# Designing a nanobody against a bacterial HPt domain-containing protein

The target is an HPt domain-containing protein from bacteria.

Target sequence: MNALKWDREFAMEQAADDRELLQELLTIFKDSLQADVLLIEQGLEEESPSKVCSAAHSIKGASASLGIMGIKELALIIEEESRAGGLETARLKLPELQSLLHQVQNL

Starting nanobody, numbered sequentially: EVQLVESGGGLVQPGRSLTLSCAASGFTLDGSLNGWYRQAPGKQRELVAAILGRFQAYADSVKGRFTISRDNAKNSIYLQMNSLRPEDTALYYCAAFYFADAFKLYWGQGTQVTVSS

The predicted pose of the binder on its target:
């Protein structure tokens, strides 16, 4: 399954070819992603586009930094709509984002 | 214009401490992976420390001695280097991802740290 679209070579370059450091970077990414997905859930409950936008922005930056393109692309769509005040895309895509969060745990 | 400027390098004796600073302009550091890399003469560049949100990661060679931090209000990251050793001698680079340019890693010019008796 390639839903994550992970560019492993790009990620390894970020870690300067240090495999063990890459694993530490992935661990902090997993923790960051879990926290930010929770913030999106809370923002949707509160009807807060600004909270959803901030969390989506953070997910986008973190995933792009490690070449996890499937998460980055989804976060970008959520960020763009929520910046404009919309929440429909975030509600519709939240299950997919949660699925990608589960998949990322196997990295 | 996107710019990263490192400062705080210098000549220090083994066992001493030094704090490196990196100020970003033209973009915000918040939201993406930021880091400190180093390159000694004749060696490959290595990632020394990275910060993502409130989480940090370190190369084994510096764990327990170096601490990375970020001050979002000053749009800056720092590297506190304690218990410096001669093998820490290198040119230290601040690096950050700026999303607008398709996953491009931006670098400063570097600040020299020399640890010798």
């Amino acid at each position: 399954m390639n839903a994550l679209k992970w560019d492993r070579e790009f990620a390894m370059e970020q870690a300067a070819d240090d495999r063990e450091l890459l694993q530490e970077l992935l661990t902090i990414f997993k923790d960051s992603l879990q926290a930010d997905v929770l913030l999106i859930e809370q923002g949707l409950e509160e009807e807060s586009p600004s909270k959803v936008c901030s969390a989506a922005h953070s997910i986008k930056g973190a995933s792009a930094s490690l070449g996890i393109m499937g998460i980055k692309e989804l976060a970008l769509i959520i960020e763009e709509e929520s910046r404009a005040g919309g929440l429909e895309t975030a509600r519709l895509k939240l299950p997919e984002l949660q699925s990608l969060l589960h998949q990322v745990q196997n990295l | 214009e996107v710019q990263l400027v490192e400062s705080g390098g210098g000549l220090v004796q083994p066992g001493r401490s030094l704090t490196l600073s990196c100020a970003a302009s033209g973009f915000t550091l918040d939201g993406s992976l930021n880091g400190w890399y180093r390159q000694a003469p004749g060696k490959q560049r290595e990632l020394v420390a990275a910060i993502l949100g409130r989480f940090q990661a370190y190369a084994d060679s510096v764990k327990g001695r170096f601490t990375i931090s970020r001050d979002n209000a000053k749009n800056s990251i720092y590297l506190q280097m304690n218990s410096l050793r001669p093998e820490d001698t290198a040119l230290y680079y601040c690096a950050a991802f700026y999303f607008a340019d398709a996953f491009k890693l931006y670098w400063g010019q570097g600040t020299q740290v020399t640890v010798s008796s």

All structures and outcomes here are computed predictions, and real binding may differ.

## The three CDR loops

The first variant combines G31A, F55I and F99R. Binder G31 forms a backbone hydrogen bond with target A62, F55 rests on target I28, D31 and S32, and F99 lies against target K60, A64 and K72. Are these mutations expected to increase affinity?

No; a decrease is expected. A31 only grazes the target, I55 loses target I28, and R99 finds no lasting partner. Arginine may be unwelcome beside two lysines, but its effect is not isolated.

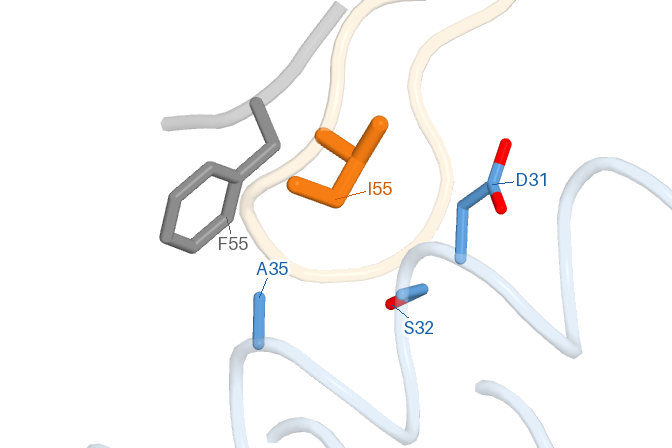
F55I near target D31, S32 and A35, with the old binder overlaid on the new pose, the old side chain gray, the new orange and target residues blue. Dashes in these pictures mark polar contacts in a single prediction; the text goes by what most predictions agree on, which may be fewer bonds.

Binder G31 bonds to target A62, binder S32 sits against target G61, and binder Q56 brushes target I28. With G31A, S32G and Q56L, would the complex be more or less stable?

About equally stable, by prediction. A31 now meets target S58, while G32 and L56 make only faint contact. A new hydrogen bond from binder D30 to target H57 may offset the lost backbone bond. The starting design remains the current lead.

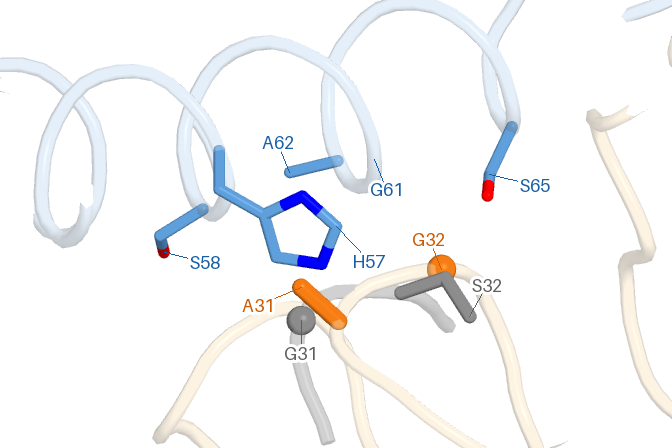
G31A and S32G near target H57, S58, G61, A62 and S65.

Binder A57 rests on target E24, F103 on target F10, A64, M69 and K72, and G31 bonds to target A62. Tighter or looser binding after G31K, A57K and F103Y?

Much looser, as modelled. The binder cannot be placed reliably, so no contacts explain the loss.

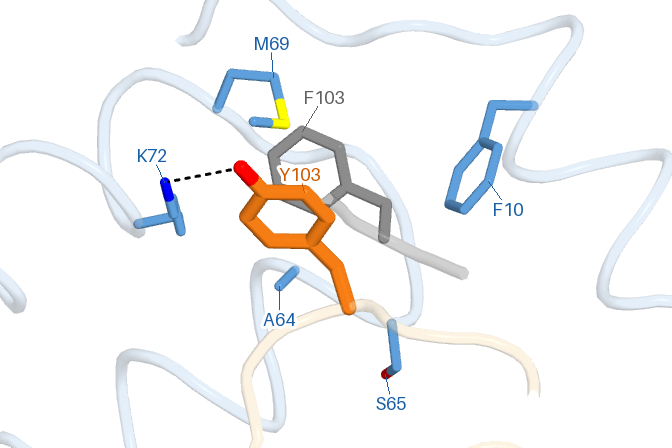
F103Y with target F10, A64, S65, M69 and K72.

A57N alone puts a larger, polar amide where alanine meets target E24. Is it positive, negative or null for predicted affinity?

Negative, most likely. The pose is again uncertain, though one possibility is that this spot suits only a small nonpolar group.

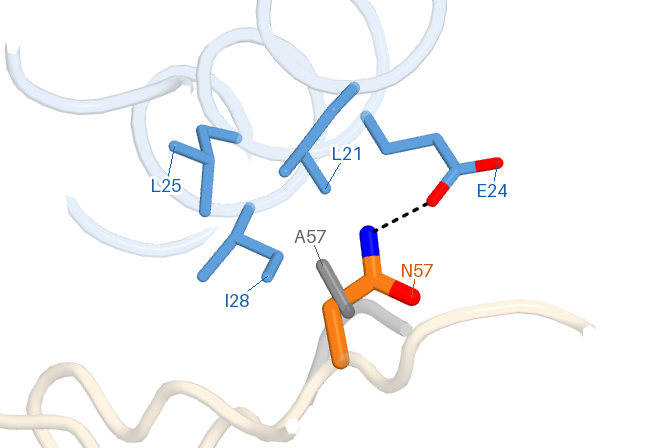
A57N with target L21, E24, L25 and I28.

Binder L52 nestles against target I28, F29 and A62, F97 against target F10 and S65, and F99 against target K60, A64 and K72. Should the combination of L52K, F97H and F99Y be avoided?

Yes, predicted binding drops sharply, and no dependable pose emerges. Burying lysine's charge in a hydrophobic patch is a plausible cause, although all three mutations add polarity.

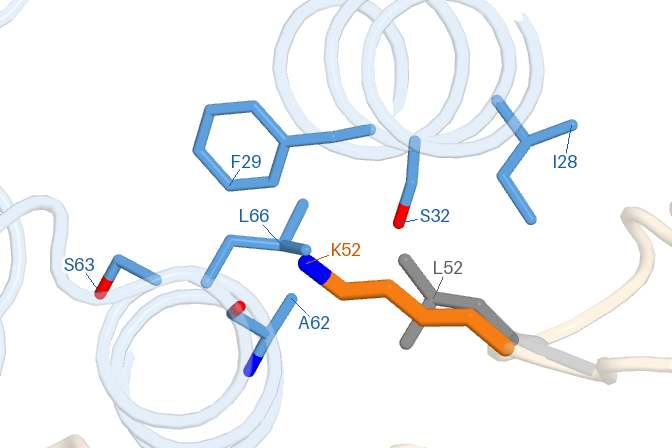
L52K, overlaid on the earlier pose, near target I28, F29, A62 and L66.

## CDR2 and its CDR1 neighbours

F55L removes the binder ring that covers target I28, D31 and S32. Is it expected to increase affinity?

No; a decrease is expected. L55 keeps target I28 and S32, but the binder shifts, losing the backbone hydrogen bond from its L33 to target S65 and contacts with target A15 and E24. The cost probably spreads well beyond the mutated position.

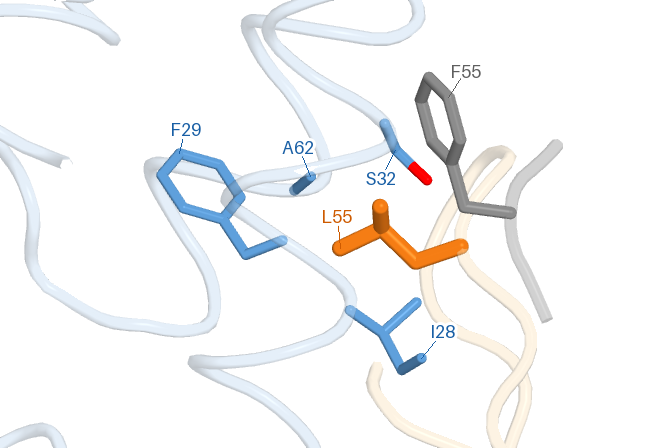
F55L near target I28, F29, S32 and A62, with the old binder overlaid on the new pose.

The next variant carries S32H, L33F and F55Y. Binder S32 touches target G61, L33 touches target L25 and S65 and bonds to the latter through its backbone, and F55 covers target I28, D31 and S32. Would the complex be more or less stable?

Less stable, by prediction. H32 merely skims target S65, F33 keeps only target L25, and Y55 only target S32. The bulkier side chains may fit poorly, outweighing a new salt bridge between binder R54 and target D36.

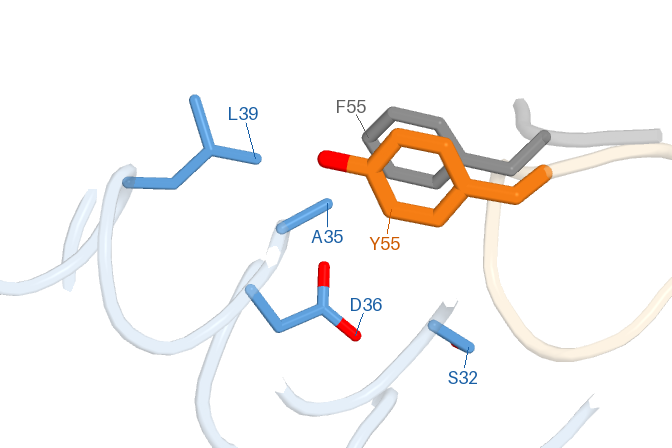
F55Y near target S32, A35, D36 and L39, with the old binder overlaid on the new pose.

F55S replaces that same ring over target I28, D31 and S32 with a small polar side chain. Tighter or looser binding?

Tighter, as modelled, and this variant becomes the current lead. S55 touches only target I28. Some packing is lost elsewhere, but binder D30 gains a hydrogen bond to target H57 and binder L52 reaches target L66. Serine may tolerate partial exposure while letting its neighbours settle.

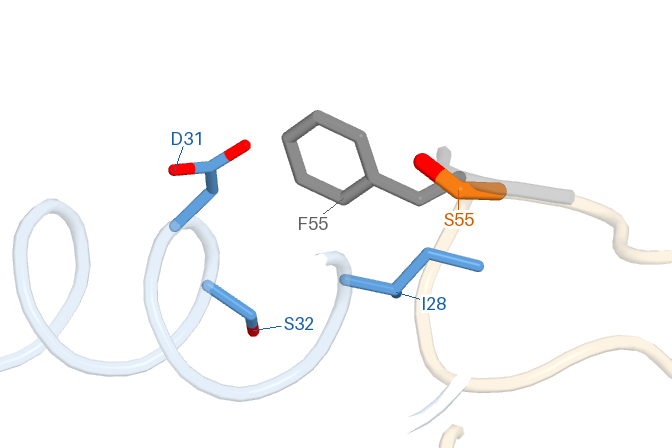
F55S with target I28, D31 and S32.

In the current lead, binder S32 touches target G61, while binder G53 and Y98 have no consistent partners. Are S32Y, G53H and Y98V together positive, negative or null for predicted affinity?

Null, most likely, so they are not kept. Y32 still meets target G61, and H53 hydrogen bonds to target S58. Binder G31 regains its backbone bond, but the contacts with target H57 and L66 disappear, so gains and losses may cancel.

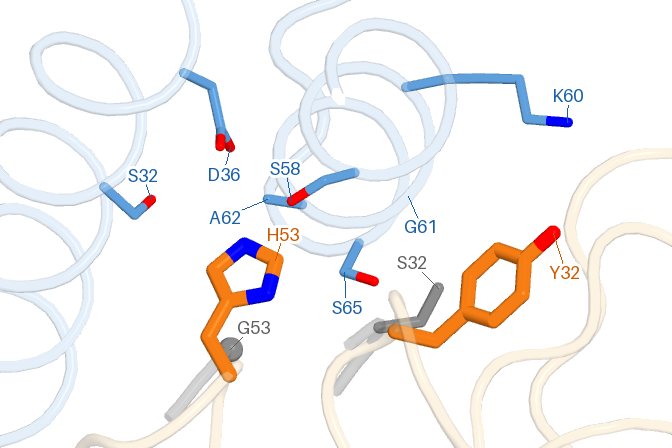
Binder S32Y and G53H near target S32, D36, S58 and G61.

## CDR3 around target F10

Binder F97 lies on target F10, A64 and S65, F99 on target K60, A64 and K72, and binder S32 on target G61. Should the combination of S32Y, F97W and F99Y be avoided?

Yes, predicted binding drops. Y32 keeps its contact, but Y99 only grazes target K72, and W97 trades target F10 and A64 for a hydrogen bond to target Q14. Poorer CDR3 packing is a likely cause.

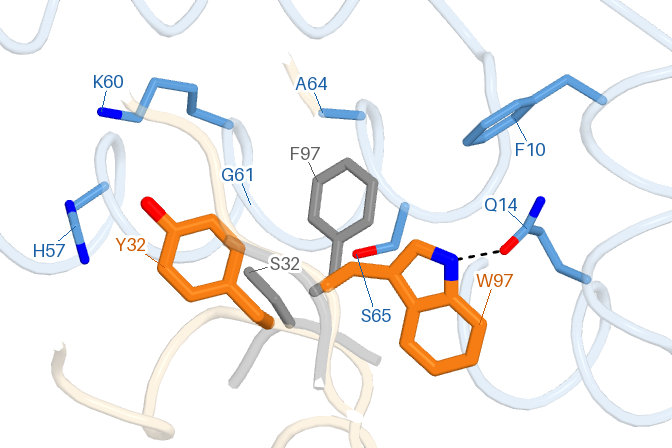
F97W and S32Y near target F10, Q14, G61, A64 and S65.

F97W alone enlarges the ring lying on target F10, A64 and S65. Is it expected to increase affinity?

No; a decrease is expected from this mutation by itself. W97 makes the same trade, and binder F99 loses both target lysines. The hydrogen bond apparently cannot repay the disrupted packing.

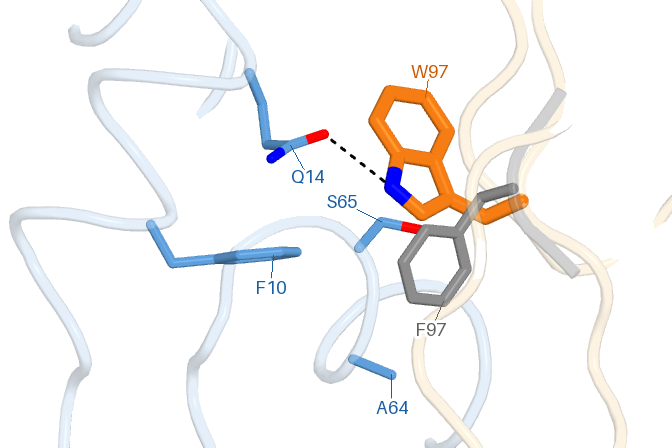
F97W with target F10, Q14, A64 and S65.

## CDR1 and CDR2 along the target helices

Binder A57 now lightly brushes target L21, E24, L25 and I28. If A57S added a hydroxyl there, would the complex be more or less stable?

Far less stable, by prediction. S57 hydrogen bonds to target E24 and meets target I28, yet binder Y37 loses its bond to target Q14 and binder L47 leaves target A15. As with asparagine, a larger polar group may disturb how the binder sits.

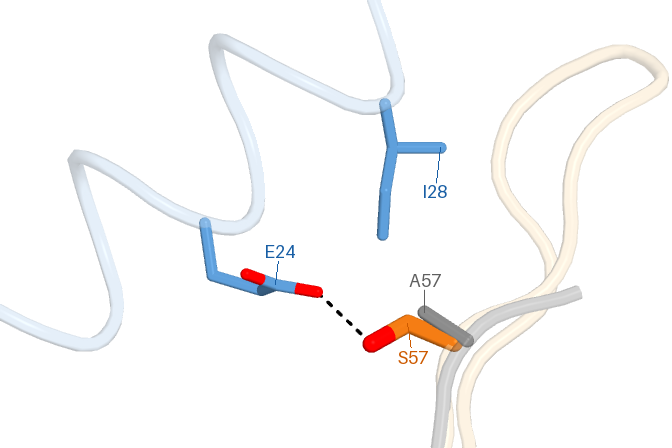
A57S near target E24 and I28, with the old binder overlaid on the new pose.

Binder S55 touches only target I28. Tighter or looser binding after S55V?

Much looser, as modelled. V55 adds contact with target S32, but the binder loses contacts with target H57, G61 and A15. Since leucine also fared poorly, branched hydrophobic side chains seem ill suited here.

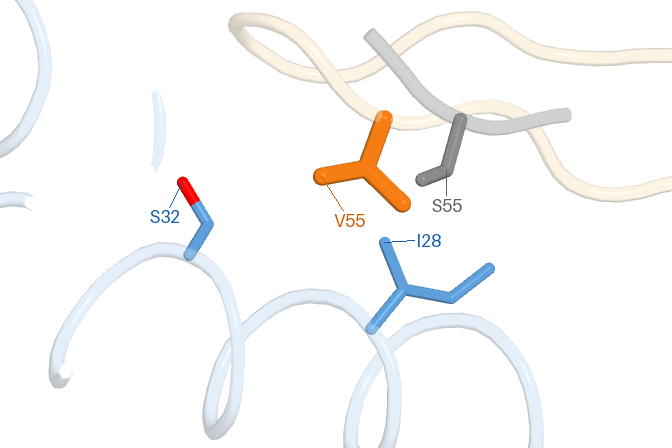
S55V with target I28 and S32.

Binder L33 now rests on target Q14, and its backbone bonds to target S65. Is L33Y positive, negative or null for predicted affinity?

Negative, most likely. Y33 meets target L25 but gives up both earlier contacts. The variant with F33 also lost the backbone bond, suggesting that a ring displaces this loop.

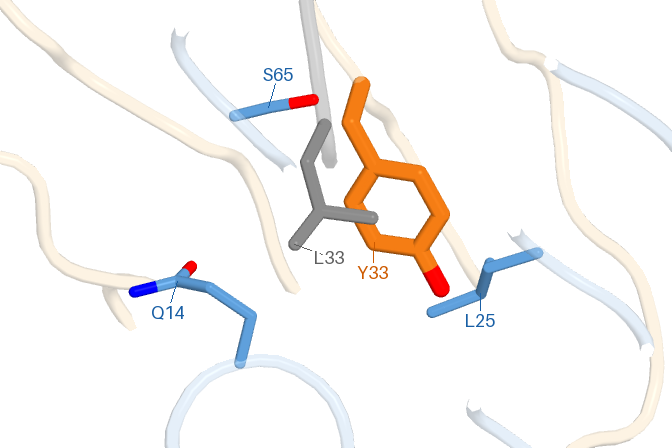
L33Y with target Q14, L25 and S65.

Binder L52 sits among target I28, F29, A62 and L66, Y58 skims target L21 and E24, and F99 lies on target K60, A64 and K72. Should the combination of L52W, Y58W and F99E be avoided?

Yes, predicted binding falls steeply. Tryptophan may overfill the space around position 52, but with three mutations and no trustworthy pose, that is conjecture.

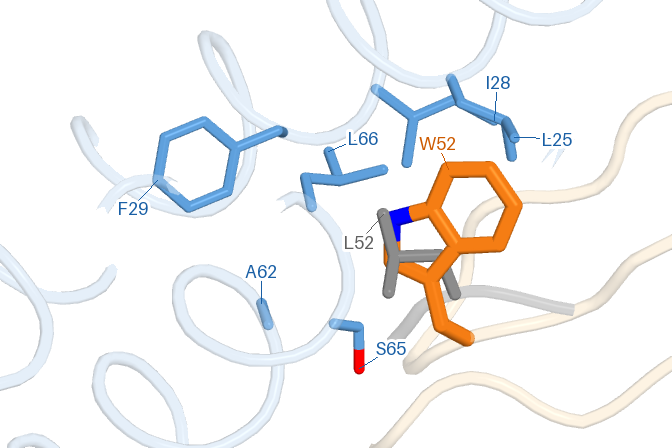
L52W, overlaid on the earlier pose, near target L25, I28, F29, A62 and L66.

Y58M replaces a binder ring that hardly reaches target L21 and E24. Is it expected to increase affinity?

No; a decrease is expected. M58 only brushes target E24, whose salt bridge with binder K63 is lost, and binder L47 leaves target A15. Tyrosine may help position these framework residues.

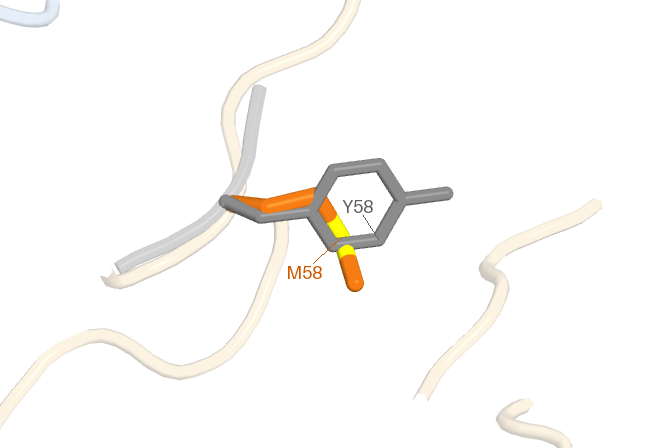
Y58M, with the old binder overlaid on the new pose and no target residue close enough to draw.

Binder G31, G53 and Y98 have no persistent target contacts in the current lead. With G31D, G53H and Y98V, would the complex be more or less stable?

Far more stable, by prediction, and this variant becomes the current lead. Binder D31 and H53 both hydrogen bond to target S58, and H53 also bonds to target D36 and rests on target S32. V98 still has no partner. G53H and Y98V were neutral alongside S32Y, so D31 may complete a polar network, although no single mutation can be credited.

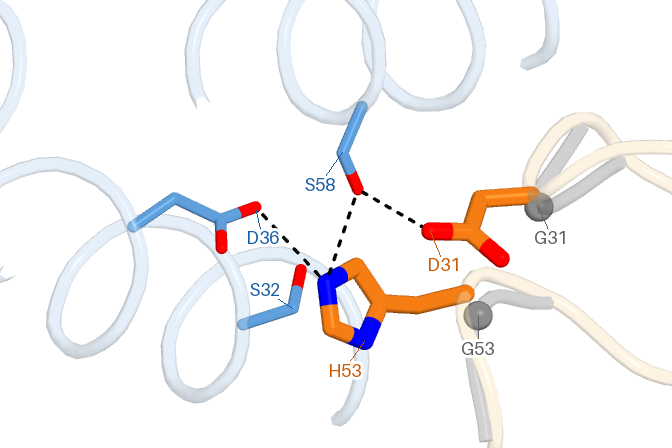
G53H and G31D with target S32, D36 and S58.

## The whole interface

The best design carries G31D, G53H, F55S and Y98V, and is predicted to bind far better than the starting nanobody.

Final sequence: EVQLVESGGGLVQPGRSLTLSCAASGFTLDDSLNGWYRQAPGKQRELVAAILHRSQAYADSVKGRFTISRDNAKNSIYLQMNSLRPEDTALYYCAAFVFADAFKLYWGQGTQVTVSS

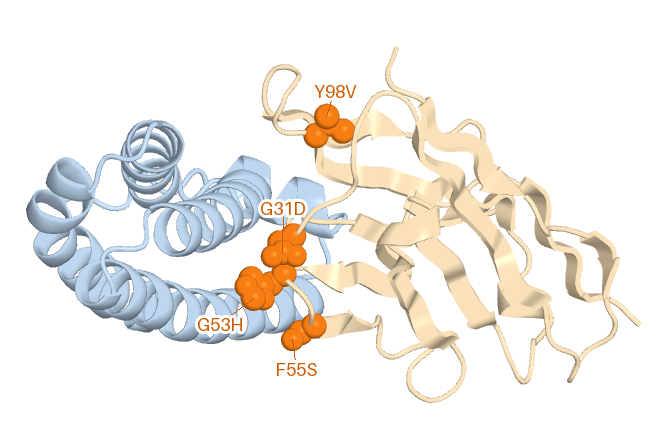
The final complex, with the target pale blue, the binder pale orange and side chains that differ from the start as orange spheres.

The predictions favor a closely fitted hydrophobic core: leucine at binder position 52 against target L25, I28, F29, A62 and L66, phenylalanine at 97 against target F10, and leucine at 33 with its backbone bonded to target S65. Beside this core they favor hydrogen bonding side chains, with binder D30, D31 and H53 engaging target H57, S58 and D36. They also prefer serine at binder position 55, alanine at 57 and tyrosine at 58, with the framework contacts of Y37, L47 and K63 preserved.

They disfavor rings at binder position 33, tryptophan at 97, branched hydrophobic residues at 55 and polar replacements at 57. Replacing binder L52 or F99 also looks risky, though both were changed only in combinations. A new hydrogen bond is not expected to help when it costs the surrounding fit.